Editing a minibinder against a Bacteroidota transcription-repair coupling factor

Target, transcription-repair coupling factor from Bacteroidota: MSSLQKGFVHTVFFWLKEKDNAEHRAGLRAGILKLAENELIATAHVGAPADTNREVIDSTFDFSITFIFKNKADHDEYQIHPKHLVFIDTCAHLWTKVQVYDAEGL

Starting binder: RPEPSPAEEERALARFARAEKRAEAVRQRGPDPEASMIRYFEERIRDLEEELGSASPDTRREIEDQLRFARRNLRILRANPASLDA

Predicted structure:
Amino acid sequence: MSSLQKGFVHTVFFWLKEKDNAEHRAGLRAGILKLAENELIATAHVGAPADTNREVIDSTFDFSITFIFKNKADHDEYQIHPKHLVFIDTCAHLWTKVQVYDAEGL
Amino acid sequence: RPEPSPAEEERALARFARAEKRAEAVRQRGPDPEASMIRYFEERIRDLEEELGSASPDTRREIEDQLRFARRNLRILRANPASLDA
Repeated sequence: MSSLQKGFVHTVFFWLKEKDNAEHRAGLRAGILKLAENELIATAHVGAPADTNREVIDSTFDFSITFIFKNKADHDEYQIHPKHLVFIDTCAHLWTKVQVYDAEGL
Repeated sequence: RPEPSPAEEERALARFARAEKRAEAVRQRGPDPEASMIRYFEERIRDLEEELGSASPDTRREIEDQLRFARRNLRILRANPASLDA
């Protein structure tokens, strides 16, 4: 039985500007994986659209992250961390859209 | 989704390594992380502007894209450092 996670969950979906540009896709993929190495992140999942198809499922994104932090303070520190800065510098010009969901544990 | 080729992965990692070295160098000049983020993009913009001045037509568009986003990021950082995307 899994226990209920009480932390702060930062979820982001990324849409590439040029979906058929292999260099851009490789760059964003590498950047996300490097970002996930930040020790402030208690648990990390990095993904791409799963092979599921229901009306409520949006599979139009290219990559997703789900980062669980112990608390909001660790998330706030992540936002100003050098690893985040490097990610933005190297990757932000590659995407046309990001969608962020931040959730506190109940 | 196909895995990246070895060459694509190597180039991506090289770009990150260069950016990481730049960030570390800027951070070592001062302890305040928010000020370091601002200095990072100030220097990044200067470097990109220099690159643009000697850019070939083939690379100009990518450099212009990077410059546009570096300038946007600097504007955001000066207003509210916690507002950077993602």

All structures and binding outcomes here were computed, and none was checked by experiment.

1. The first variant put Tyr40Phe and Arg44Phe into the binder's second helix. Tyr40 had lain against target Leu85 and hydrogen-bonded to target Asp89, with which Arg44 formed a salt bridge. Computed binding went down sharply, and the starting design was kept. The variant could not be placed reliably on the target, possibly because neither phenylalanine offered a polar partner for the aspartate.

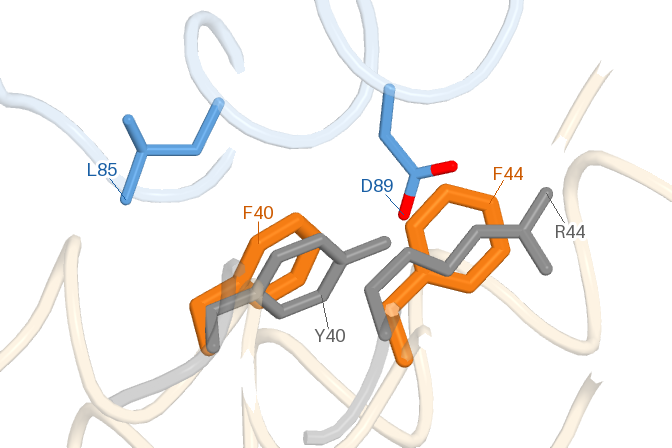
Tyr40Phe and Arg44Phe beside target Leu85 and Asp89, with old side chains gray, new ones orange and target residues blue. Dashes in these pictures mark polar contacts in a single prediction; a bond that most other predictions lack is treated as absent in the text.

2. Arg44Phe was next paired with Asp85Glu in the binder's tail. Arg44 had paired with target Asp89, while Asp85 touched target Val98 and made a backbone hydrogen bond to target His84. The combination was predicted to be severely damaging. Again no dependable binding position emerged. Removal of the arginine was the common suspect, although it was not tested alone.

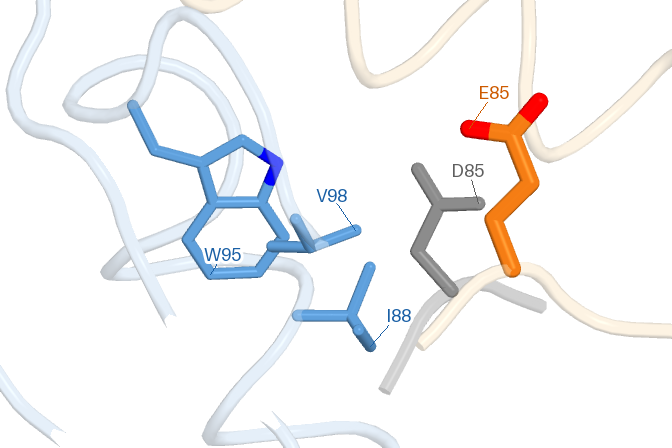
Asp85Glu near target Ile88, Trp95 and Val98, with the variant laid onto the earlier design's pose.

3. Glu8Gln and Gln66Met changed the first and third helices. Glu8 had touched target Ala22, close to the like charge of target Glu23, and Gln66 had rested on target His93. Predicted affinity rose, making this the best design so far. Gln8 touched both Ala22 and Glu23, Met66 stayed on His93, and binder Pro2 settled against target Asp20 and Ala22. Less repulsion or better nonpolar packing on the histidine could have contributed, but the edits were not separated.

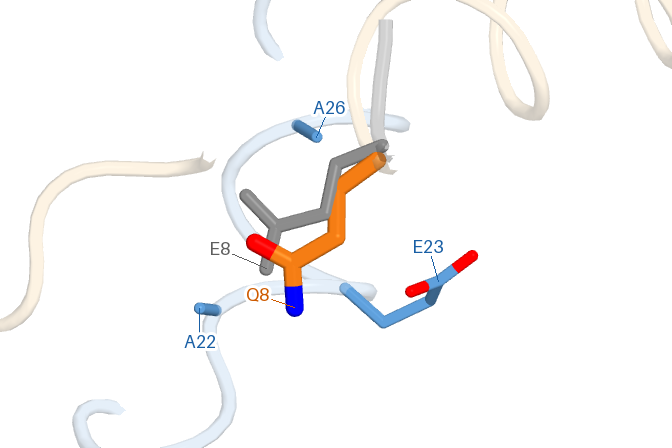
Glu8Gln with target Ala22, Glu23 and Ala26.

4. Arg1Gly came with Phe69Trp. At the binder's N-terminus, Arg1 had formed a salt bridge with target Asp62 while sitting near the target's positive Lys19 and Arg25. Phe69, in the third helix, had covered target Ala92 and His93. The pair was expected to help and was carried forward. Gly1 only grazed Lys19 and Arg25, while Trp69 kept the old contacts and reached target Trp95. Relief of charge crowding and the added packing were both plausible causes.

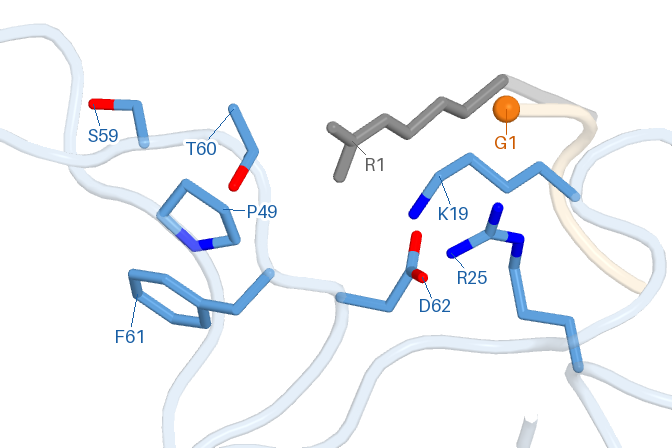
Arg1Gly among target Lys19, Arg25, Asp62 and neighboring residues.

5. Pro4Gln and Ala86His altered opposite ends of the binder. Pro4 had nestled against target Arg25, Ala26 and Arg29, and Ala86 had a backbone hydrogen bond to target His84. Predicted affinity fell steeply. His86 gained backbone hydrogen bonds and contacts including target Trp95 and Val98, but Gln4 kept only Ala26, and binder Glu3 and Glu9 lost their salt bridges to Arg29. Loosening the N-terminal segment may have outweighed anything gained at the tail.

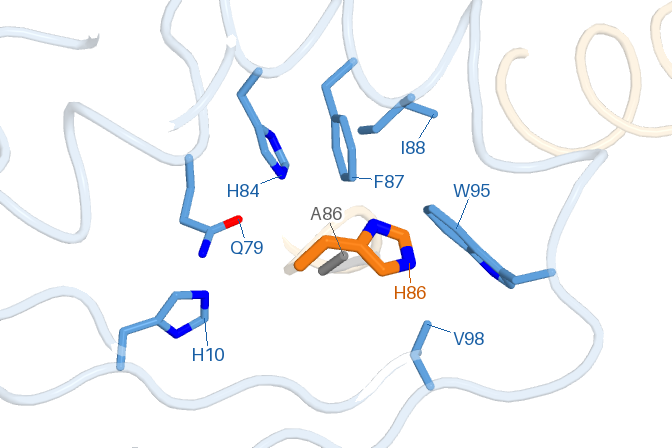
Ala86His with target His10, Gln79, His84, Trp95 and Val98 among the surrounding residues.

6. Arg44Trp and Leu52Ala both lay in the second helix. Arg44 had bridged to target Asp89, whereas Leu52 had no consistent target contact. Computed binding went far down, and the complex could not be modelled with confidence. Tryptophan could not replace the arginine's charge, which may explain this, though shortening Leu52 might also have disturbed the binder's own fold.

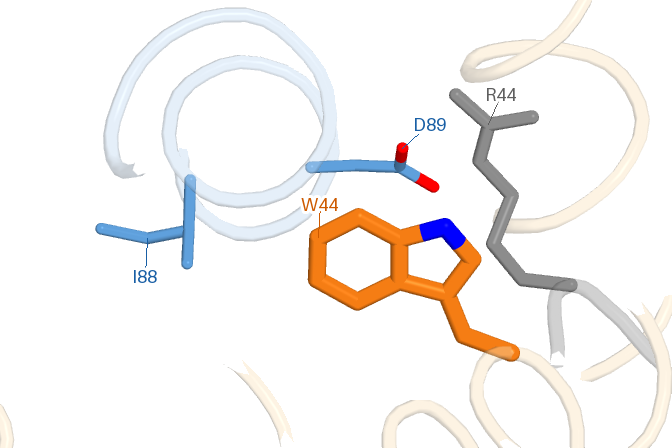
Arg44Trp beside target Ile88 and Asp89.

7. Arg15Glu was combined with Leu84Asn. Arg15, in the first helix, had a salt bridge to target Glu23, and Leu84 in the tail only brushed target Gln79, His84 and Leu85. These edits were expected to hurt badly. Neither new residue held a lasting contact, and the tail lost its backbone hydrogen bonds to His84. Reversing a charge opposite Glu23 and dislodging the tail were both likely costs.

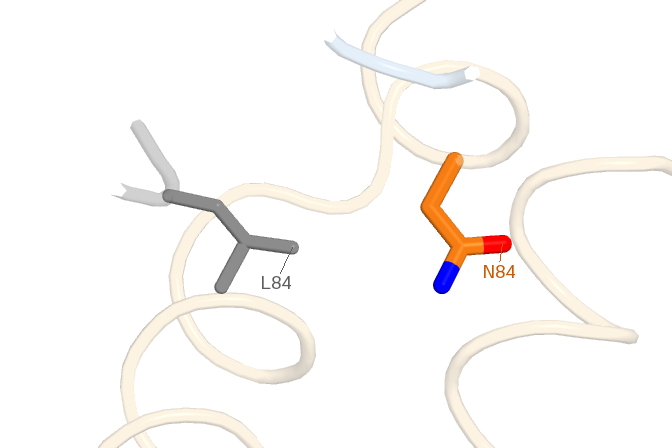
Leu84Asn, with the old binder laid onto the new pose and no target residue close enough to draw.

8. Trp69Gln and Asp85Pro followed. Trp69 had contacted target Ala92, His93 and Trp95, and Asp85 had a backbone hydrogen bond to target His84. The pair was predicted to be advantageous and gave the new best design so far. Gln69 retained Ala92 and His93, while Pro85 kept the hydrogen bond and lay against target Ile88 and Trp95. Binder Asp65 lost its salt bridge to target Lys17. A rigid, nonpolar proline may have suited that hydrophobic patch, although its share of the gain was unknown.

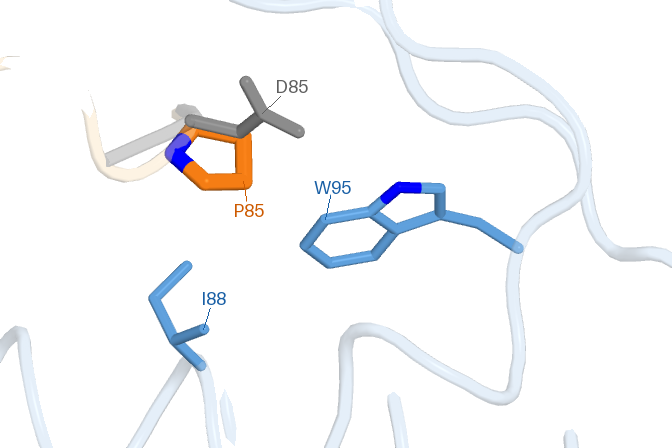
Asp85Pro with target Ile88 and Trp95.

9. Tyr40His and Glu62Asp each shortened a side chain. Tyr40 had leaned on target Leu85 and Asp89, hydrogen-bonding to the latter, and Glu62 in the third helix had hydrogen-bonded to target His24 and His93. Computed binding went down. His40 kept Leu85 and the hydrogen bond but no longer packed against Asp89, and Asp62 merely skimmed His24. Insufficient reach at either site could account for this.

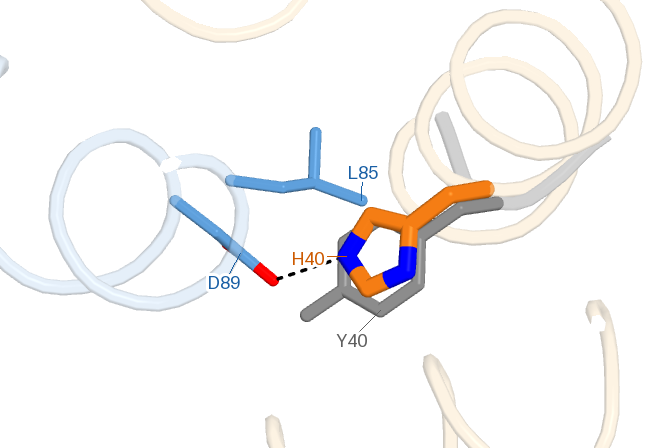
Tyr40His beside target Leu85 and Asp89.

10. Gly1Glu was tried with Arg22Asn. Gly1 had made only glancing contact with target Lys19 and Arg25, while Arg22 in the first helix had a salt bridge to target Asp89. Predicted affinity fell. Glu1 formed a salt bridge to Arg25, but Asn22 had no stable partner, and binder Pro2 and Pro4 lost some packing. An ion pair on a flexible terminus may have been poor compensation for these losses.

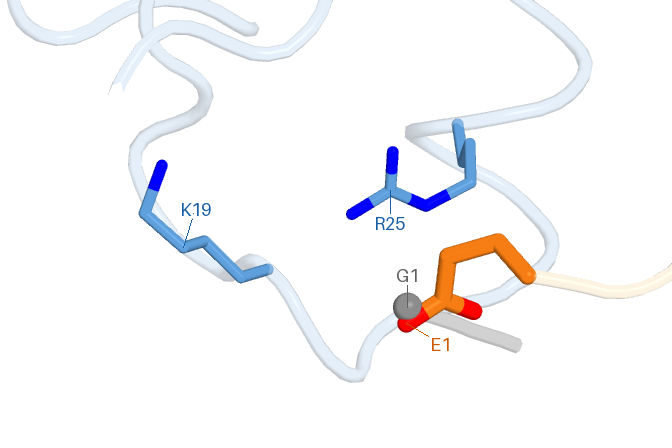
Gly1Glu with target Lys19 and Arg25.

11. Gly1Trp and Arg44Asn replaced the glycine near target Lys19 and Arg25 and the arginine paired with target Asp89. The result was predicted to be strongly damaging. Trp1 spread over target Lys19, Asp20 and Arg25, Asn44 made only a hydrogen bond to Asp89, and binder Arg15 lost its salt bridge to target Glu23. Together with the earlier Arg44 replacements, this suggested that the position needed length and positive charge as well as polarity.

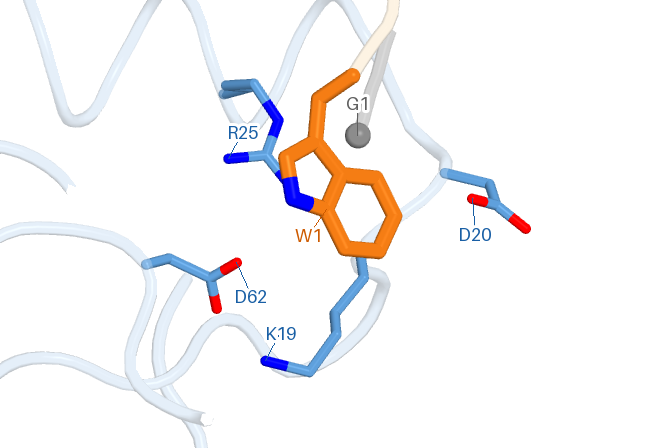
Gly1Trp with target Lys19, Asp20, Arg25 and Asp62.

12. Phe16Trp in the first helix accompanied Met37Gln in the second. Phe16 had touched target Gly31, Lys34 and Val86, and Met37 had touched target Ile80 and Leu85. Computed binding went up, and this became the best design so far. Trp16 added target Phe87 to the old contacts, while Gln37 kept only Leu85. The larger ring may have better filled the space between two target helices, though Gln37 could also have contributed.

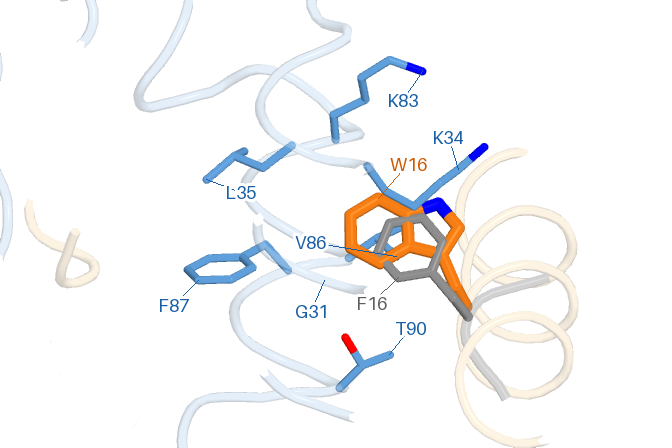
Phe16Trp among target Gly31, Lys34, Val86, Phe87 and their neighbors.

13. Phe41Tyr was paired with Gln69Ile. Phe41, in the second helix, had sat on target Leu85 and Asp89, and Gln69 on target Ala92 and His93. A large fall in predicted affinity followed. Ile69 kept the same partners, but Tyr41 lost Asp89, binder Pro85 left target Ile88 and Trp95, and binder Glu62 lost its hydrogen bond to target His24. Either the added hydroxyl or the branched isoleucine may have shifted the fit.

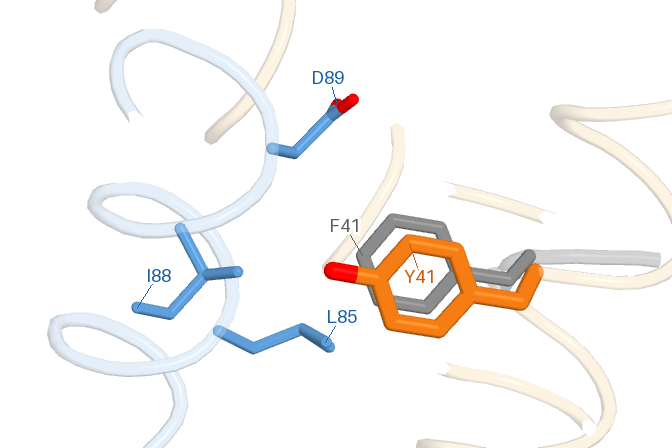
Phe41Tyr with target Leu85, Ile88 and Asp89.

14. Ala82Val and Pro85Val both changed the tail. Ala82 had grazed target Gln79 and Ile80, while Pro85 lay on target Ile88 and Trp95 with a backbone hydrogen bond to target His84. The edits were expected to hurt. Val82 scarcely reached Ile80, and Val85 kept the hydrogen bond but exchanged its packing partners for target Val98. This fitted the idea that proline held the tail against the hydrophobic patch.

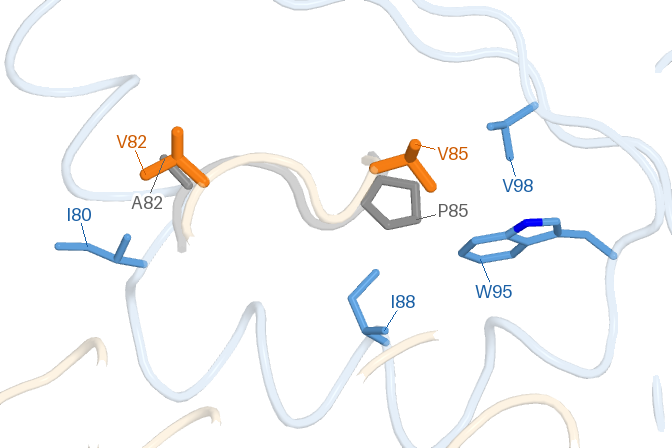
Pro85Val and Ala82Val with target Ile80, Ile88, Trp95 and Val98.

15. Gln8Glu came with Tyr40Phe. Gln8 had touched target Ala22 and Glu23, and Tyr40 had contacted target Leu85 and hydrogen-bonded to target Asp89. The pair was predicted to be tolerated, with little change, and was not adopted. Glu8 again faced the like charge of Glu23, and Phe40 kept the packing without the hydrogen bond. Unless the effects cancelled, neither that repulsion nor the tyrosine hydroxyl mattered much.

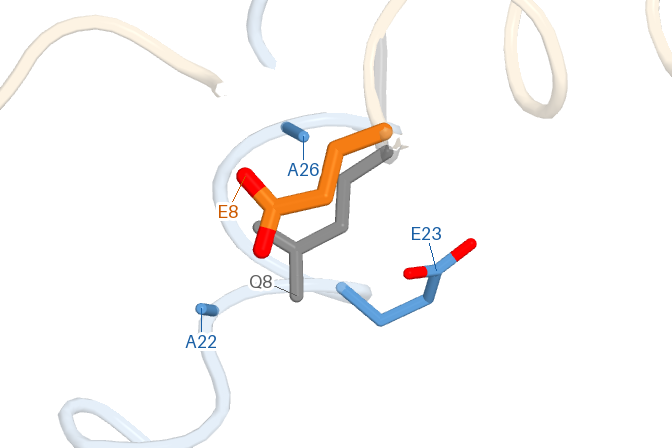
Gln8Glu with target Ala22, Glu23 and Ala26.

16. Trp16Lys and Arg27Phe both lay in the first helix. Trp16 had fitted against target Gly31, Lys34, Val86 and Phe87, and Arg27 against target Pro82. Computed binding went down. Phe27 touched target Pro82 and Leu85, but Lys16 only brushed target Ala30 and Thr90, and binder Glu3 lost its salt bridge to target Arg29. A flexible, charged chain was probably a poor substitute for a broad ring in this largely nonpolar site.

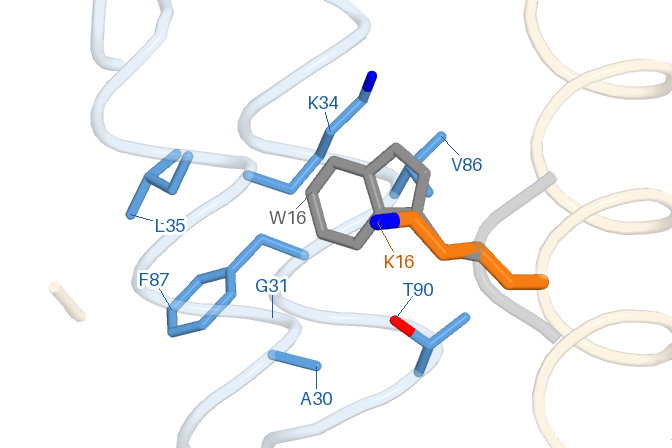
Trp16Lys among target Ala30, Gly31, Lys34, Leu35, Val86, Phe87 and Thr90.

17. Glu20Arg in the first helix was joined by Asn73Trp in the third. Glu20 had a salt bridge to target Lys83 and touched target Val86, while Asn73 hardly reached target Ile88. Predicted affinity fell. Arg20 lay against Lys83 and Val86 without the ion pair, and Trp73 covered target Ile88 and Ala92, but binder Trp16 lost target Gly31 and Phe87. The charge reversal or the added bulk may have unsettled the existing contacts.

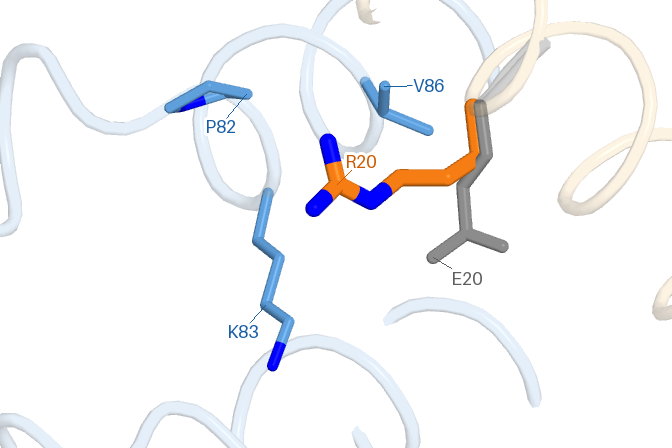
Glu20Arg with target Pro82, Lys83 and Val86.

18. Gly1Tyr and Gln69Tyr replaced the glycine skirting target Lys19 and Arg25 and the glutamine on target Ala92 and His93. They were predicted to be damaging. Tyr1 rested on target Lys19, Asp20 and Arg25, and Tyr69 kept the glutamine's partners. Target Lys17 regained its salt bridge with binder Asp65 but also came near the positive binder Arg68. The contacts did not clearly explain the decline.

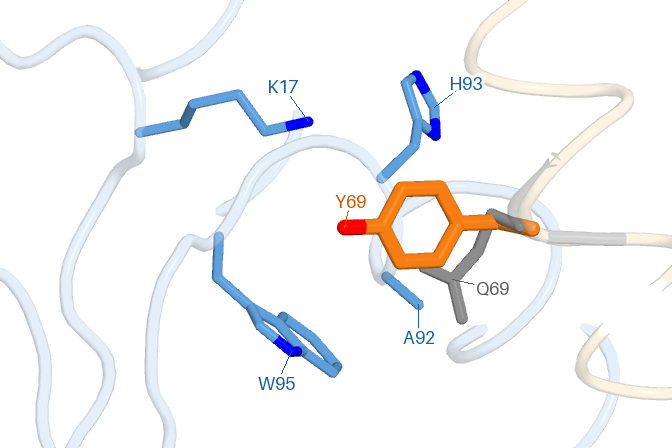
Gln69Tyr with target Lys17, Ala92, His93 and Trp95.

The best design overall was variant 12, with a confidently modelled interface and predicted binding far better than at the start. Relative to the starting binder, it carried Arg1Gly, Glu8Gln, Phe16Trp, Met37Gln, Gln66Met, Phe69Gln and Asp85Pro.

Final binder: GPEPSPAQEERALARWARAEKRAEAVRQRGPDPEASQIRYFEERIRDLEEELGSASPDTRREIEDMLRQARRNLRILRANPASLPA

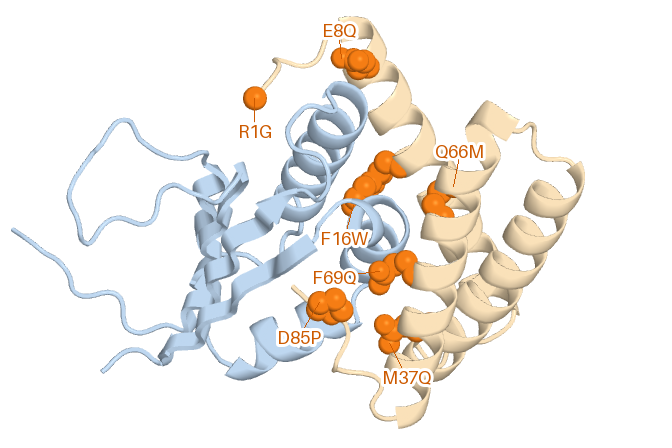
The whole final complex, with the target pale blue, the binder pale orange and side chains that differ from the start as orange spheres.

Because edits always came in pairs, the preferences at single positions remain inferences. The predictions most consistently favored arginine at binder position 44, opposite target Asp89, as every variant that replaced it fared far worse. Around it they favored binder Arg22 as another positive partner, and aromatic rings at binder positions 40 and 41 over target Leu85 and Asp89: tyrosine or phenylalanine at 40, and phenylalanine at 41.

Elsewhere, the predictions favored a large aromatic at binder position 16, between target Gly31 and Phe87, and proline at binder position 85 against target Ile88 and Trp95, with the tail's backbone bonded to target His84. Methionine at binder position 66 and glutamine at 69 suited the surface around target His93. The favored design also matched polar partners, with binder Glu3 and Glu9 facing target Arg29, binder Arg11 and Arg15 facing target Glu23, binder Glu20 facing target Lys83, and binder Glu62 reaching target His24 and His93.

The predictions disfavored variants that reversed those charges, shortened binder Glu62, replaced binder Pro4 or Pro85, or put a large side chain in place of binder Gly1. New contacts alone were a poor guide, since computed binding often went down when they came at the expense of established salt bridges and packing.